The target is the ACYPI008600 protein from Neoptera.

Target sequence: MVVKVYMSGISGNKEVKKRQQRVTMILDSKSITYDLVDITEPGKEDEKAYMQTNSKTKDGSKNALPPQIFNDDVYCGDYDDFDTANELDELDKFFDISTKSPPKELNGSTTVEDVKVETTNEDNDTNDGTN

Starting minibinder sequence: SEEEEEEIKEEREDMIETLEKLLKYAEYKNKLSAEKKEEMLNAFYEFEDTGGKSLKKLEKLFKLIKKYAKKSEDFDLDEQYKNAKEFLEEYYDN

All structures and binding effects described here are inferred by computation rather than measured.

## Trial 1: Tyr25

Q: Tyr25, on the binder's first helix, rests against the target's Ile10 and Thr40. What follows from changing Tyr25 to Gly?

A: The variant ranks lower than the starting design, which remains the working design. Its position on the target is uncertain, but removing the whole side chain probably uncovers the nonpolar surface that the ring shields.

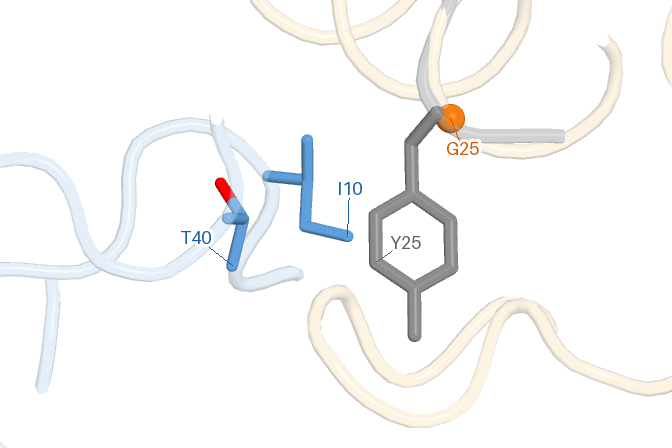
Tyr25 to Gly, laid onto the earlier design's pose, with the old side chain in gray, the new residue in orange and the target's Ile10 and Thr40 in blue. In every panel, a dashed line is a polar contact in that particular model; a bond that most other predictions lack is treated as absent in the text.

## Trial 2: Tyr28 and Phe75

Q: The binder's Tyr28, in helix 1, lies against the target's Pro42 and Glu45 and hydrogen-bonds to Glu45 and the Gly43 backbone. Phe75, in a binder loop, contacts the target's Ile10. How do Tyr28 to Phe and Phe75 to Gly fare together?

A: The modelled interface deteriorates, and both are dropped. No reliable bound arrangement emerges. Phenylalanine lacks tyrosine's hydrogen-bonding hydroxyl, and glycine offers Ile10 no side chain, so either loss could be responsible.

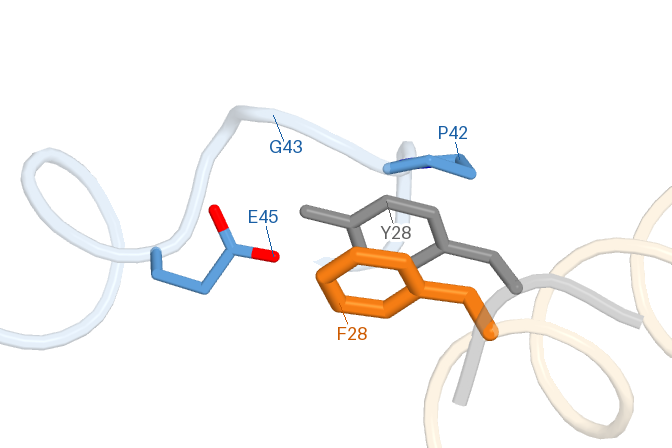
Tyr28 to Phe, beside the target's Pro42, Gly43 and Glu45.

## Trial 3: Glu79

Q: Glu79, in binder helix 4, only grazes the target's Asn13. What is the effect of Glu79 to Gly?

A: This substitution is expected to reduce affinity and is not kept. The variant cannot be placed with confidence, and so faint an original contact explains little. Glycine's flexibility may loosen the helix.

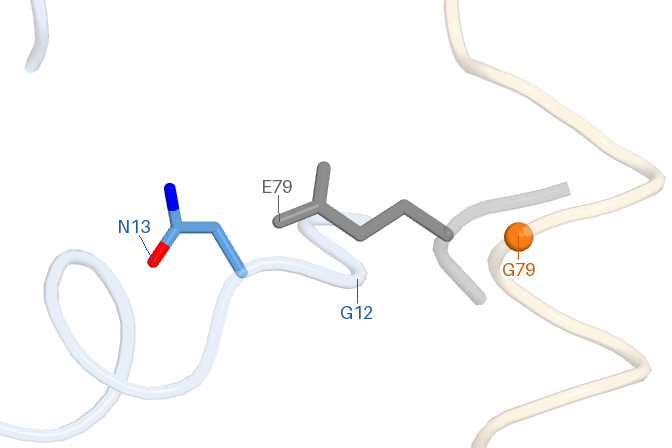
Glu79 to Gly, near the target's Gly12 and Asn13.

## Trial 4: Tyr28

Q: The binder's Tyr28 combines packing and hydrogen bonding at the target's Pro42, Gly43 and Glu45. What does Tyr28 to Asn do?

A: The modelled interaction gets weaker, so tyrosine stays. The new contacts are unclear. Asparagine can form hydrogen bonds, but it is probably too short to reach the same partners, and it has no ring to lay against Pro42.

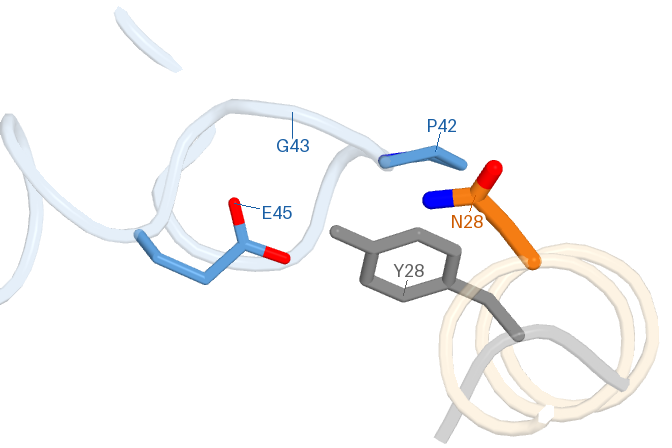
Tyr28 to Asn, with the target's Pro42, Gly43 and Glu45.

## Trial 5: Lys29

Q: Lys29, in binder helix 1, makes marginal contact with the target's Glu45. How does Lys29 to Leu compare?

A: The ranking is essentially unchanged, and the working design keeps lysine. Leucine makes no consistent contact with the target, and the result suggests that the positive charge here contributes little in this design.

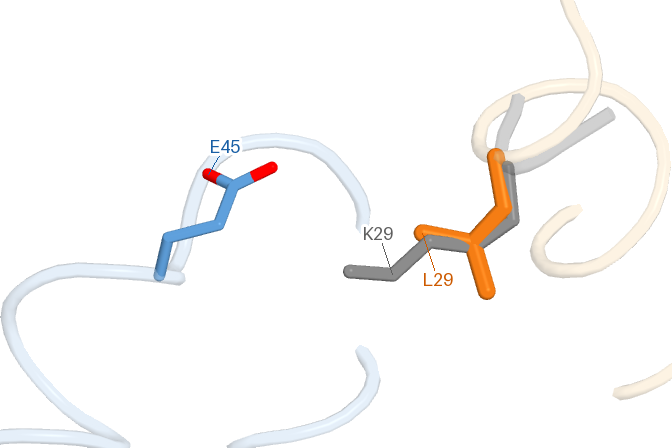
Lys29 to Leu, near the target's Glu45.

## Trial 6: Thr18 and Asp74

Q: Thr18, in binder helix 1, touches the target's Ile10, while Asp74, in a binder loop, lies against the target's Lys48 and forms a salt bridge with it. What comes of Thr18 to Ser plus Asp74 to Ser?

A: The pair ranks lower and is discarded. There is no dependable model of its complex. One substitution removes a methyl group and the other the charge needed for the salt bridge, and their effects cannot be separated.

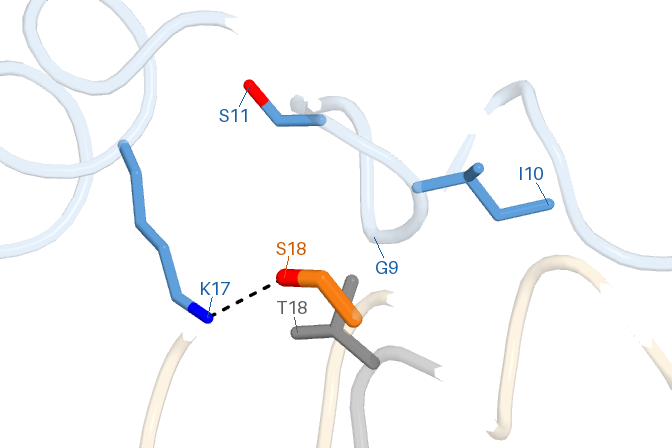
Thr18 to Ser, with the target's Gly9, Ile10, Ser11 and Lys17.

## Trial 7: Thr18 and Gln80

Q: Gln80, in binder helix 4, contacts the target's Gly12 and hydrogen-bonds to the backbone of Ile10, the residue that the binder's Thr18 also touches. What happens with Thr18 to Leu and Gln80 to Met?

A: Together they are expected to reduce affinity, and neither is carried forward. The binding geometry is unresolved. Leucine may crowd its site, or methionine may fit poorly in place of glutamine.

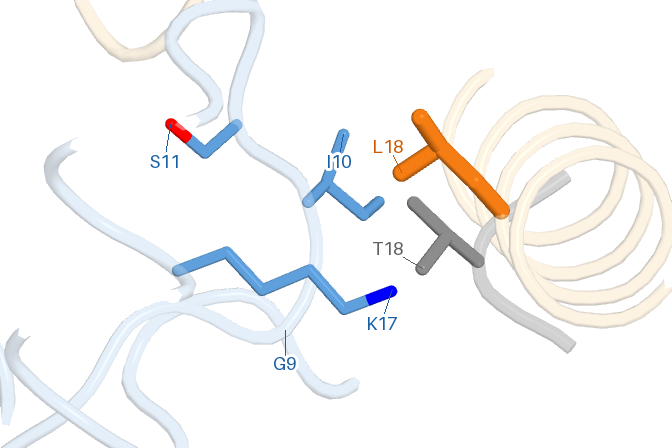
Thr18 to Leu, with the target's Gly9, Ile10, Ser11 and Lys17.

## Trial 8: Glu79

Q: The binder's Glu79 brushes the target's Asn13. How does the design respond to Glu79 to Asp, which keeps the charge on a shorter side chain?

A: The modelled interface deteriorates, so glutamate remains. With no trustworthy placement, contacts cannot explain the result. Aspartate and glycine both favor helices less than glutamate and have less reach, either of which could account for the two outcomes at this position.

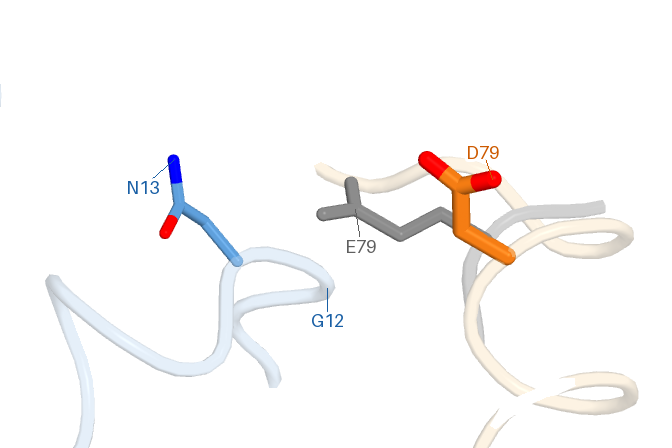
Glu79 to Asp, near the target's Gly12 and Asn13.

## Trial 9: Gln80

Q: The binder's Gln80 hydrogen-bonds to the target's Ile10 backbone and sits against Gly12. What is the result of Gln80 to Leu?

A: The modelled interface improves, and this variant becomes the working design. Leu80 gives up the hydrogen bond but packs against both Ile10 and Gly12, and the binder's Lys21 also gains contact with Ile10. Nonpolar packing seems to suit this target loop better than the polar bond does. The earlier methionine came with a second substitution, so its own effect remains unknown.

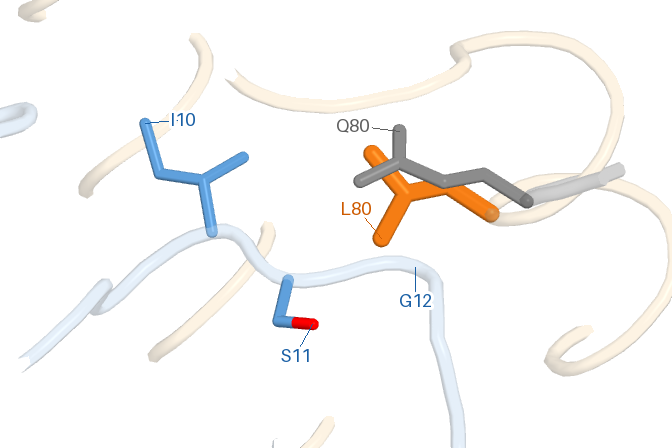
Gln80 to Leu, beside the target's Ile10, Ser11 and Gly12.

## Trial 10: Leu22

Q: Leu22, in binder helix 1, nestles against the target's Ile10. Where does Leu22 to Phe rank?

A: It ranks lower than the working design and is set aside. The prediction leaves its contacts in doubt. Both residues are hydrophobic, so shape is the likelier cause: the larger, rigid ring may not fit beside Ile10.

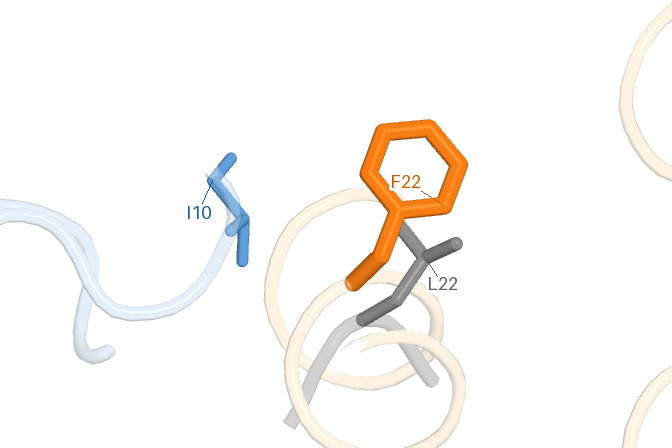
Leu22 to Phe, next to the target's Ile10.

## Trial 11: Phe75

Q: From its binder loop, Phe75 reaches the target's Ile10. What does Phe75 to Asn do?

A: The modelled interaction gets weaker, leaving the working design as it is. No clear binding mode is found. A small polar amide is probably a poor partner for the hydrocarbon side chain of Ile10.

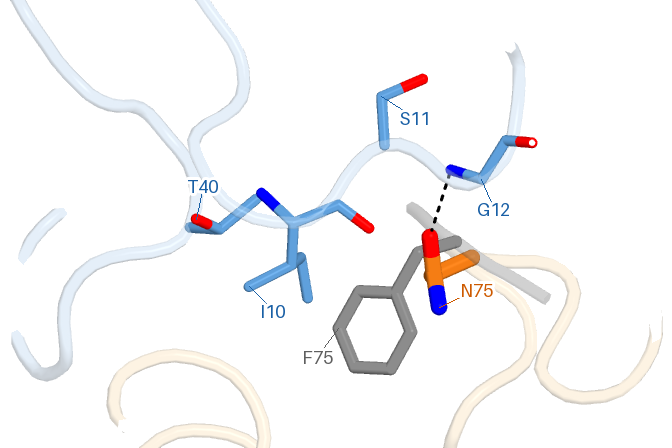
Phe75 to Asn, with the target's Ile10, Ser11, Gly12 and Thr40.

## Trial 12: Phe75

Q: With the binder's Phe75 still against the target's Ile10, what does Phe75 to Met do?

A: The variant ranks far higher and becomes the working design. Met75 keeps the contact with Ile10. Meanwhile the binder's Lys21 and Leu80 lose theirs, and its Lys29 loses a salt bridge that it makes with the target's Glu45 in the preceding design. The contacts alone do not explain so large a gain. Methionine is hydrophobic, unlike asparagine, and more flexible than phenylalanine, so it may conform better to Ile10.

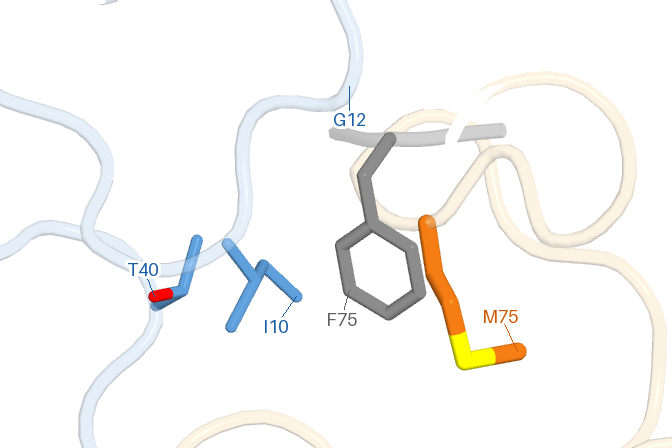
Phe75 to Met, with the target's Ile10, Gly12 and Thr40.

## Trial 13: Tyr28 and Glu79

Q: The binder's Tyr28 now lies across the target's Pro42, Gly43 and Glu45 with its hydrogen bonds intact, and the binder's Glu79 rests on the target's Gly12 and Asn13. What follows from Tyr28 to Glu with Glu79 to Asp?

A: The modelled interface deteriorates sharply, and both are rejected. How this variant sits on the target is uncertain. Glu28 lacks the ring and may repel the target's Glu45, while Asp79 has already ranked lower alone, so both could contribute.

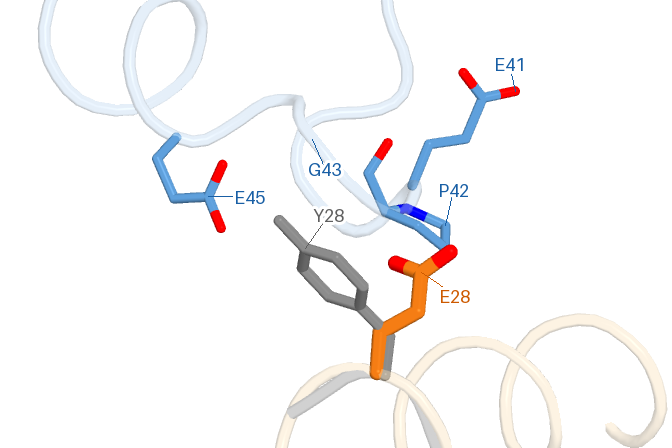
Tyr28 to Glu, laid onto the earlier design's pose, with the target's Glu41, Pro42, Gly43 and Glu45.

## Trial 14: Leu77

Q: Leu77, near the start of binder helix 4, has no lasting contact with the target. What is the effect of Leu77 to Pro?

A: It is expected to enhance affinity and joins the working design. Pro77 makes no stable contact either, and the binder's Thr18 loses a hydrogen bond to the target's Lys17, so the contacts offer no explanation. Proline is often tolerated in the first turn of a helix, and its rigidity may steady the neighboring loop that carries Met75.

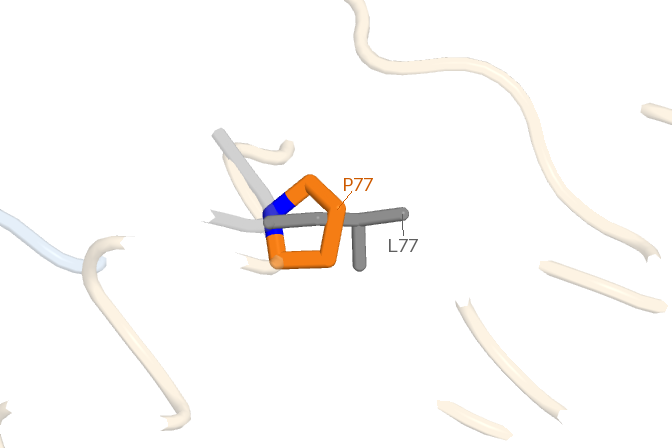
Leu77 to Pro, with no target residue close enough to be drawn.

## Trial 15: Thr18

Q: The binder's Thr18 now only skims the target's Gly9, Ile10 and Lys17. How does Thr18 to Ile fare?

A: The modelled interaction gets much weaker, and threonine is retained. Ile18 packs against Lys17 but has no hydroxyl to offer its charged tip. This site may need a small polar residue, which would also fit the earlier leucine result. Serine meets that description, but it is tried only alongside the loss of the binder's Asp74.

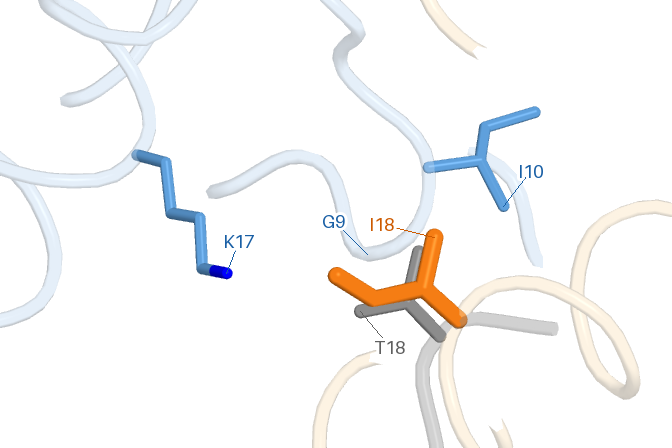
Thr18 to Ile, with the target's Gly9, Ile10 and Lys17.

## Trial 16: Glu48 and Ser72

Q: Neither Glu48, in binder helix 2, nor Ser72, in a binder loop, consistently touches the target. What comes of Glu48 to Lys together with Ser72 to Asp?

A: The pair ranks higher and is carried forward. Neither new residue engages the target steadily, but the binder's Thr18 regains its hydrogen bond to the target's Lys17, and the binder's Asp74 loses a contact with the target's Thr40. The benefit is probably indirect, through charge distribution or loop shape, and cannot be assigned to either substitution alone.

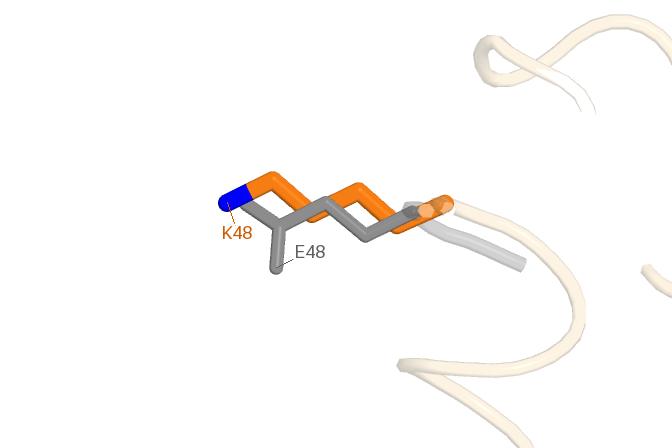
The binder's Glu48 to Lys, with no target residue close enough to be drawn.

## The resulting design

The best design overall carries Glu48 to Lys, Ser72 to Asp, Phe75 to Met, Leu77 to Pro and Gln80 to Leu. It ranks far higher than the start, and its interface is predicted with confidence.

Final sequence: SEEEEEEIKEEREDMIETLEKLLKYAEYKNKLSAEKKEEMLNAFYEFKDTGGKSLKKLEKLFKLIKKYAKKDEDMDPDELYKNAKEFLEEYYDN

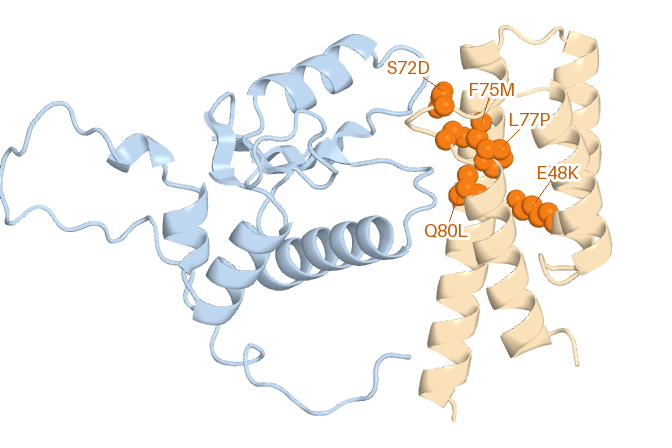
The whole final complex, with the target in pale blue, the binder in pale orange and the side chains that differ from the start as orange spheres.

## What this target wants from a binder

The predictions favor well-fitted hydrophobic packing around the target's loop from Gly9 to Gly12. The binder's Leu22, Tyr25 and Met75 surround Ile10, its Lys21 covers Gly9, and its Glu79 and Leu80 meet Gly12, whose backbone hydrogen-bonds to the binder's Asn83. At the target's Pro42, Gly43 and Glu45, they favor tyrosine at binder position 28, which supplies both a ring and a hydroxyl.

Polar and acidic binder residues complement the target's lysines in the model: Asp14 and Thr18 pair with Lys17, Glu73 and Asp74 with Lys48, and Glu86 with Lys14, although none of these acids is tested alone. Away from direct contact, the predictions favor Pro77 and the combination of Lys48 and Asp72 in the binder.

They disfavor stripping the ring from binder position 25 or 28, enlarging Leu22 to phenylalanine, putting a small polar residue at 75, shortening Glu79, and replacing Thr18 with a bulkier nonpolar side chain.